The binder covered a largely helical face of Avd, a protein from a Chloroflexota diversity-generating retroelement. Aromatic and aliphatic side chains lined much of this surface, with charged residues along one flank. The starting miniprotein had three helices and lay against it mainly through the first and third. All structures and binding outcomes described here were computed rather than measured.

Target sequence: MPATATPGGCAGRYCVTWCSEYKEHMQQSPIFAKTYDLLLWLIPTTTKFPREHRFVLAKSVQETALRFQETLIEAGLAAARSKPARLAEADVLLTKLRFYLRICLDLSIITPRQDQHVAEMVTEVGRLLGGWRESLTEGDQRGARSGDRSQPGGARSGDRPQQESFTLA

Starting binder: DDDVDDFDNDFFADMLFFFLLQLFFRVYKHFGGDPEEFREFMSRLKRELRAFRRGSPPEQIEFAREAFRELREFIREALRR

Backbone model:
Amino acid sequence: MPATATPGGCAGRYCVTWCSEYKEHMQQSPIFAKTYDLLLWLIPTTTKFPREHRFVLAKSVQETALRFQETLIEAGLAAARSKPARLAEADVLLTKLRFYLRICLDLSIITPRQDQHVAEMVTEVGRLLGGWRESLTEGDQRGARSGDRSQPGGARSGDRPQQESFTLA
Amino acid sequence: DDDVDDFDNDFFADMLFFFLLQLFFRVYKHFGGDPEEFREFMSRLKRELRAFRRGSPPEQIEFAREAFRELREFIREALRR
Repeated sequence: MPATATPGGCAGRYCVTWCSEYKEHMQQSPIFAKTYDLLLWLIPTTTKFPREHRFVLAKSVQETALRFQETLIEAGLAAARSKPARLAEADVLLTKLRFYLRICLDLSIITPRQDQHVAEMVTEVGRLLGGWRESLTEGDQRGARSGDRSQPGGARSGDRPQQESFTLA
Repeated sequence: DDDVDDFDNDFFADMLFFFLLQLFFRVYKHFGGDPEEFREFMSRLKRELRAFRRGSPPEQIEFAREAFRELREFIREALRR
């Protein structure tokens, strides 16, 4: 039994398999895919910051980005009525991330080229987050009168199964 | 919510579980983490996979929070070096 790395490495084989399944799943949920790419760039990049910036600035970037991903996961798993608050929290975290990255640029810890790259990724993630938030508002208005049960005749012209499938495509 | 997170709930939960595994692997590898430590972490996650897939959404959220807490602690310790 390969108790350690195995041929093709147990860890390596698992890694290859997981990467393939991960990519297939993430193609169906673009915000998670783009956030994953952002993390894979940010974490290595910030660990290479000069030591004097690792305890505060690198840590702040890393923790904010990780909390952002965590919050998106929570929103995906949360009950429908709780999703908007989770996504609002994610938006705040993304704003904090932009602020920290601007400090990294202003202190010349990252280069302008690095800044351009990460800003493009953050902008795309923000666009996708905005789309997700907007989709919840649409579904919400269909049944939302806070009495979610908009009484049937009133707000609900039906159970609308179809709109939800729009949102995450 | 019709689980349009747009696969059924089982598919979404699987995606998140595999995403967590891959993210943690890449972070451990980047920091030069002890292969034995990573293997133990992976074994623990695998033992919990079925429970995760069958868990209620609150249970799945709590699992994710715990996993990210461990990841943040690992990164924080690595930065001290």

Each candidate carried substitutions in the parent sequence, meaning the best binder up to that point.

## Candidate 1: positions 68 and 80

Applied to the starting binder, F68->M and R80->L strongly disfavored predicted binding. In helix 3, F68 had rested against target L66, Q69, E70 and I73, and R80 against target F55. The candidate had no reliable docked arrangement, so its new contacts could not be read. Flexible methionine may have replaced the flat ring poorly, although R80->L could also have contributed.

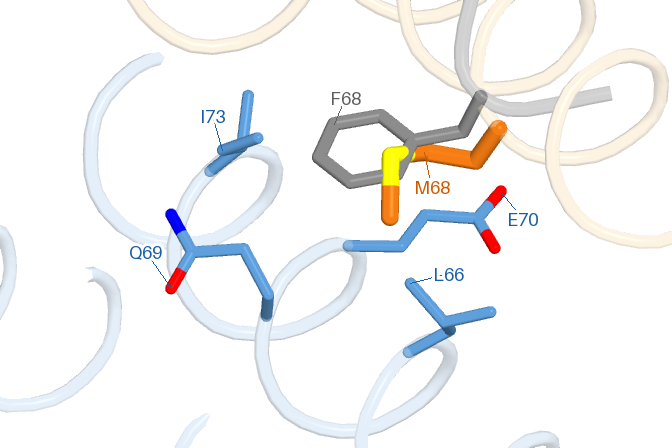
F68->M beside target L66, Q69, E70 and I73, with the old side chain gray, the new one orange and target residues blue. Here and below, any dashes link polar atoms that lie close in one sampled model; the text follows the consensus of the predictions, so the two can differ.

## Candidate 2: positions 13 and 26

With A13->R and R26->Q, both in helix 1, the binder was expected to bind more tightly, and this became the parent sequence. Position 13 had no persistent target contact before or after, and Q26 lay against target L40 just as arginine had. A neutral amide may suit a leucine neighbor better than a charge does, but the contacts left the gain unexplained.

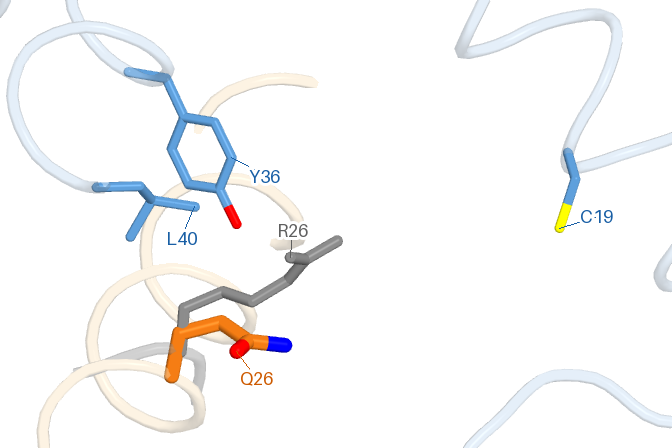
R26->Q with target C19, Y36 and L40.

## Candidate 3: positions 4 and 68

With V4->D and F68->R, predicted binding came out far weaker than for the parent sequence. V4, in a loop, had made no lasting contact, whereas F68 had covered the patch around target L66 and I73. The model could not place this binder with confidence. Putting a charge on that partly hydrophobic patch seemed the likelier cause.

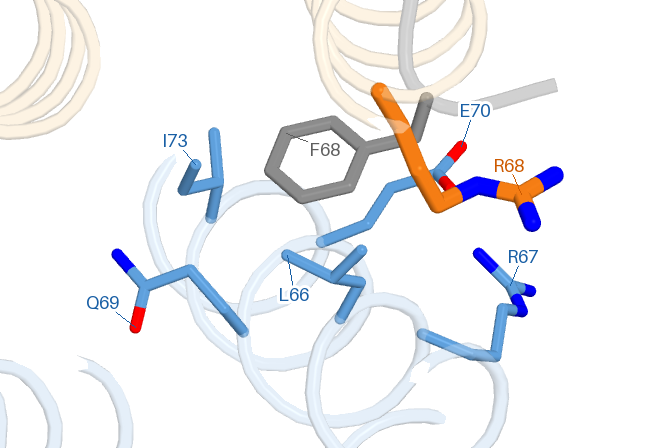
F68->R with target L66, R67, Q69, E70 and I73.

## Candidate 4: positions 18 and 68

Together, F18->N and F68->R heavily disfavored modelled binding. F18 in helix 1 had packed against target W18 and Y22, so this pair replaced an aromatic ring with a polar group on each of the contacting helices. Again no dependable pose emerged. The recurring loss of F68 pointed toward that position without isolating it.

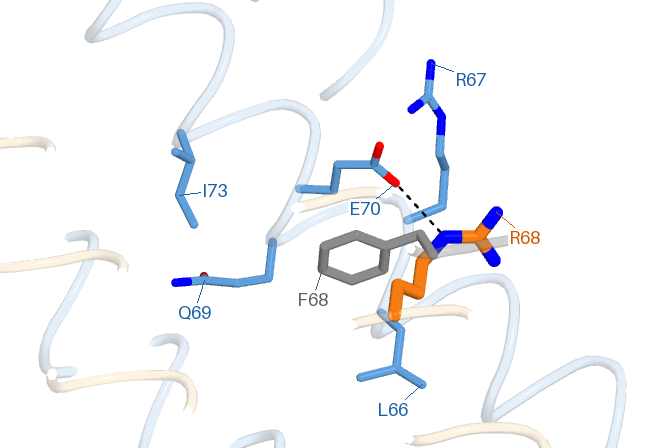
F68->R among target L66, R67, Q69, E70 and I73.

## Candidate 5: positions 8, 19 and 40

With D8->E, F19->Y and E40->R, the binder was expected to bind about as tightly as the parent sequence, which was retained. Positions 8 and 40 had no stable contact in either form. In helix 1, F19 had touched target Y36, Q69 and I73. Tyrosine kept Y36 and Q69, traded I73 for M26 and added a hydrogen bond to Q69. A hydroxyl must shed water to make such a bond, which may have limited its value.

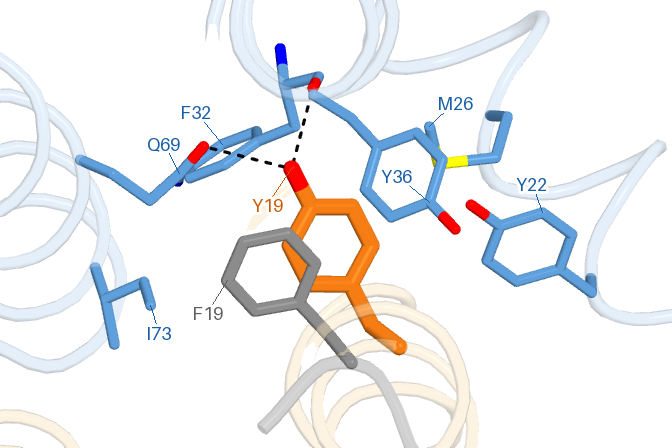
F19->Y with target Y22, M26, F32, Y36, Q69 and I73.

## Candidate 6: positions 11 and 68

With F11->G and F68->Y, computed binding came out weaker than for the parent sequence. Glycine only grazed target H25, where F11 had packed, and it also tends to destabilize a helix. Y68 kept the phenylalanine's partners and hydrogen-bonded to target Q69. The binder shifted, with F19 exchanging target Q69 for F32 and V27 reaching target I43. Either substitution could have been responsible for the decline.

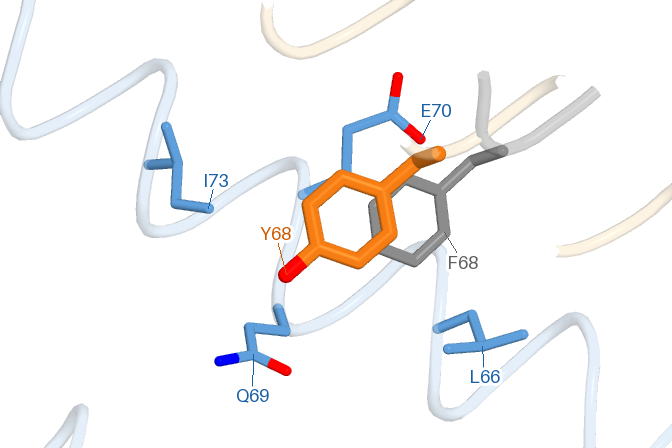
F68->Y with target L66, Q69, E70 and I73.

## Candidate 7: positions 19, 32 and 57

Applied to the parent sequence, F19->Y, G32->A and P57->I favored predicted binding, and all three were carried forward. Y19 again left target I73 for M26 and hydrogen-bonded to Q69, but now also packed on target F32 and bonded to its backbone. In helix 3, I57 settled onto target L77, which proline had only brushed. Binder position 32, in a loop, made no regular contact. Since tyrosine had brought no gain in candidate 5, the additional hydrogen bond or the new hydrophobic packing may have made the difference.

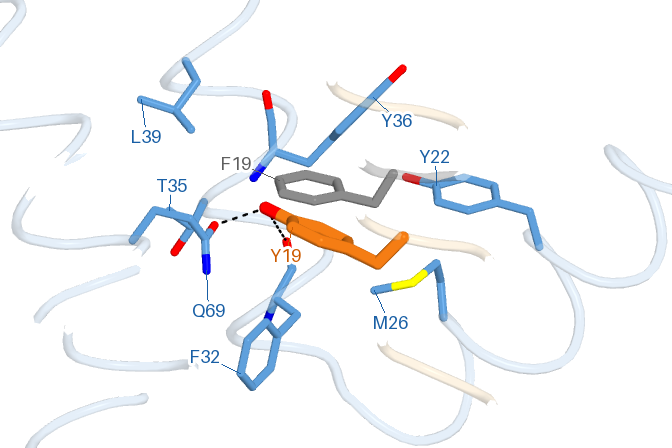
F19->Y with target Y22, M26, F32, T35, Y36, L39 and Q69.

## Candidate 8: positions 18 and 64

With F18->V and A64->L, the binder was expected to bind less tightly, and both were discarded. Valine kept target W18 and Y22 but lost E21 and H25. In helix 3, alanine had scarcely reached target I73, while leucine pressed against both I73 and E70. The pose moved, and binder I61 came off target L77. Leucine may have been too bulky there, though its effect could not be separated from the loss of the ring.

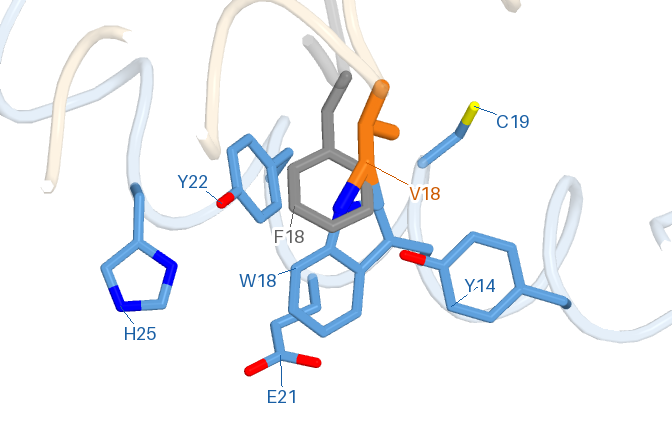
F18->V with target Y14, W18, C19, E21, Y22 and H25.

## Candidate 9: positions 23 and 64

With L23->F and A64->V, predicted binding came out stronger, giving a new parent sequence. In helix 1, L23 had met target Y36 and L39; phenylalanine kept these and extended to L40, L66 and Q69. V64 packed on target I73 without reaching E70 as leucine had. Both plausibly filled spare hydrophobic space, although the binder also shifted and its L79 lost target R54.

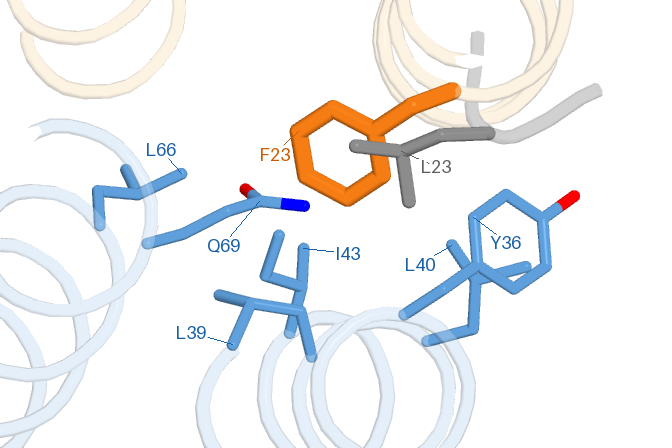
L23->F with target Y36, L39, L40, I43, L66 and Q69.

## Candidate 10: positions 18 and 27

The pair F18->N and V27->I was roughly binding-neutral in the prediction and was not kept. F18 now packed only on target Y22, and asparagine preserved that contact. Further along helix 1, I27 packed against target L40 and I43, which valine had just skimmed. Either both changes mattered little, or the added methyl group offset the missing ring.

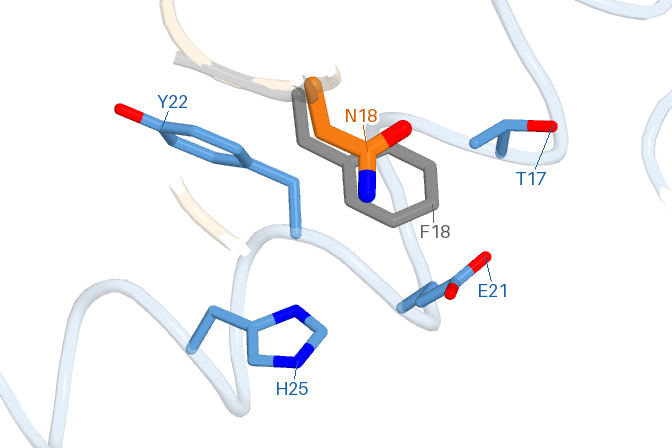
F18->N with target T17, E21, Y22 and H25, the old binder superimposed on the new pose.

## Candidate 11: positions 3 and 79

With D3->E and L79->A, the binder was expected to bind about as tightly, so the parent sequence stood. Loop position 3 had no consistent partner either way. Near the end of helix 3, L79 had rested on target T47, whereas alanine made only glancing contact with target R54 in a shifted pose. The leucine apparently contributed little at this stage.

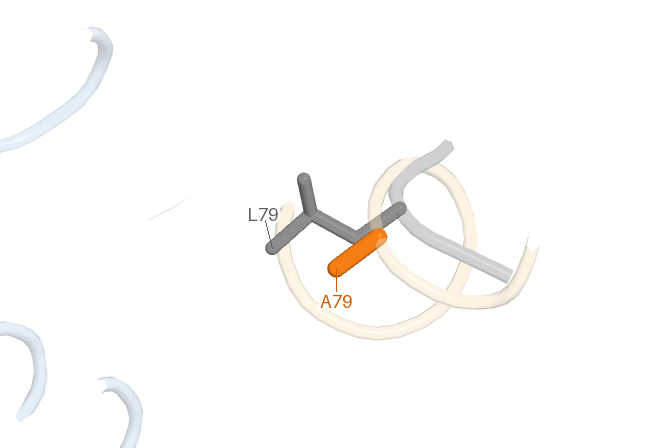
L79->A, with the old binder superimposed on the new pose and no target residue near enough to draw.

## Candidate 12: positions 30 and 68

With H30->K and F68->R, modelled binding came out weaker than for the parent sequence. Lysine packed on target P44, as histidine had. R68 formed salt bridges with target E63 and E70 and kept L66, but gave up Q69 and I73 and approached the positive R67. As the pose shifted, binder V64 and R65 met target E70, and R72 moved its salt bridge from E70 to E63. The new ion pairs apparently did not repay the lost aromatic packing.

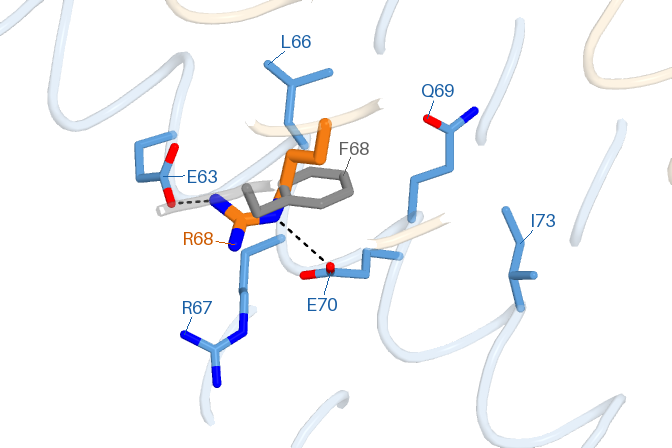
F68->R with target E63, L66, R67, Q69, E70 and I73.

## Candidate 13: positions 18 and 72

Applied to the parent sequence, F18->I and R72->K left predicted binding essentially unchanged and were set aside. Isoleucine kept target Y22 and added E21 and H25. In helix 3, lysine stayed on target L66 and touched E63, but lacked arginine's salt bridge to E70. That bridge may have been worth little, or the packing at position 18 may have compensated.

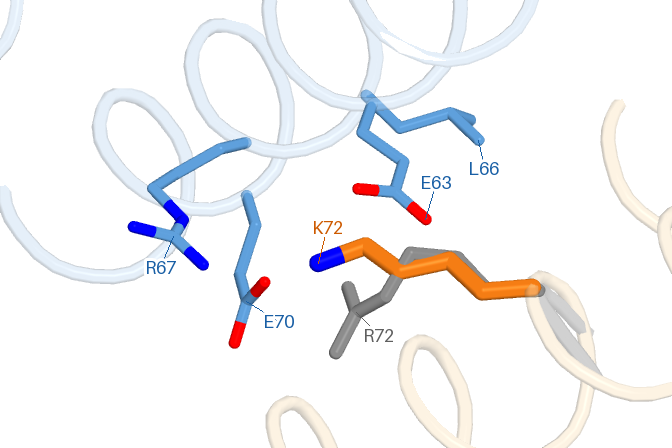
R72->K with target E63, L66, R67 and E70, the old binder superimposed on the new pose.

## Candidate 14: positions 11, 12 and 16

With F11->W, F12->L and L16->F, the binder was expected to bind much like the parent sequence, which stayed in place. Tryptophan added target Q28 to the existing H25 contact. F12 had covered target F32, G76 and L77, while leucine merely brushed G76. F16, however, took over that patch and kept L16's contact with target I73. Moving the ring one helical turn seemed to preserve the overall coverage.

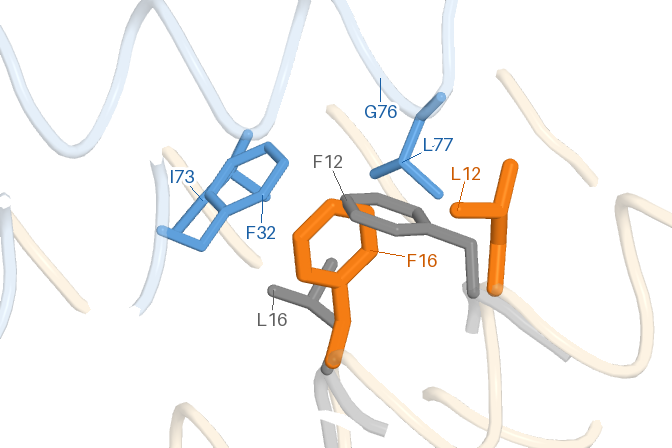
L16->F and F12->L with target F32, I73, G76 and L77.

## Candidate 15: position 12

With F12->I alone, computed binding came out about equal to the parent sequence, and phenylalanine was retained. Isoleucine held target G76 but lost F32 and L77. In the shifted pose, binder L16 picked up target F32 and binder F25 reached target W18, while R72 left target L66. The ring at position 12 thus appeared dispensable, perhaps because other side chains made up for it.

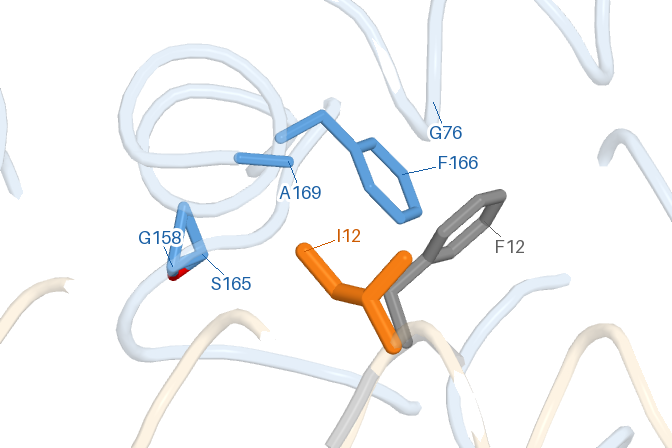
F12->I with target G76, G158, S165, F166 and A169, the old binder superimposed on the new pose.

## Candidate 16: position 75

On its own, I75->L in helix 3 favored predicted binding and was adopted. Isoleucine had made only marginal contact with target Q62 and L66, whereas leucine packed on target I43. Binder V27 also engaged I43, L71 met target L66 and L79 regained target R54, although R72 lost L66. Leucine branches farther from the backbone and suits a helix better, which may have let this whole region seat more closely.

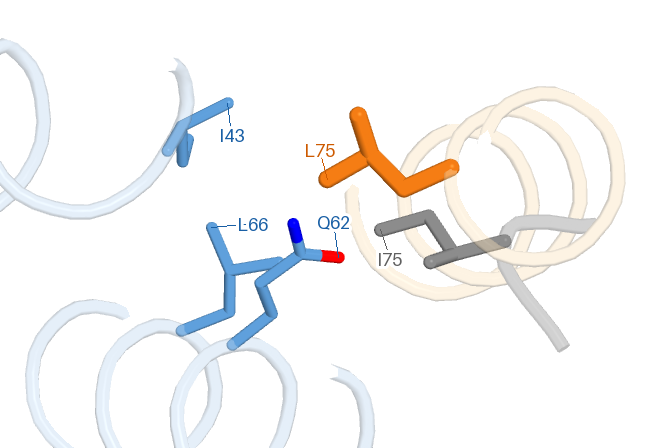
I75->L with target I43, Q62 and L66.

## What the target wanted

Candidate 16 was the best design overall, predicted to bind far better than the start and with a confidently modelled interface. It carried A13->R, F19->Y, L23->F, R26->Q, G32->A, P57->I, A64->V and I75->L.

Final binder: DDDVDDFDNDFFRDMLFFYLLQFFFQVYKHFAGDPEEFREFMSRLKRELRAFRRGSIPEQIEFVREAFRELREFLREALRR

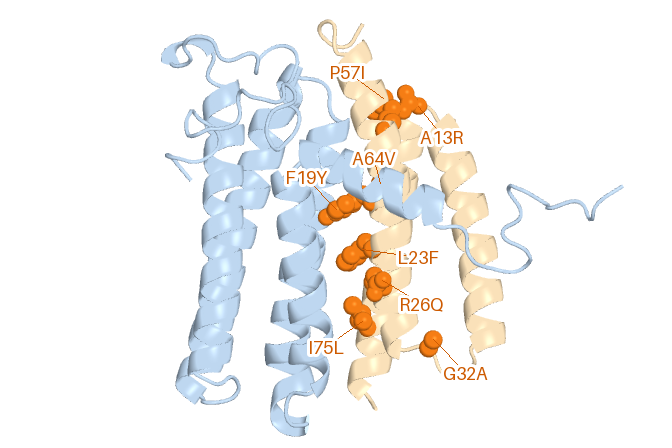
The final complex, with the target pale blue, the binder pale orange and side chains differing from the start as orange spheres.

The predictions favored an aromatic center on the binder: F68 over target L66, Q69, E70 and I73, F23 against target Y36, L39 and L40, and Y19 hydrogen-bonding to target Q69 and the F32 backbone. Around it they favored fitted aliphatic side chains, with L75 on target I43, V64 on I73 and I57 on L77, plus neutral Q26 beside target L40. Of these gains, only L75 was demonstrated alone.

Binder positions 12, 18, 72 and 79 appeared more forgiving, though neighboring contacts or accompanying substitutions may have compensated. Leucine at 64 and glycine at 11 each occurred only in a candidate predicted to be weaker. Above all, the predictions argued against replacing F68: every candidate that did so fared worse, always alongside another substitution, even when the new side chain gained a hydrogen bond or salt bridges.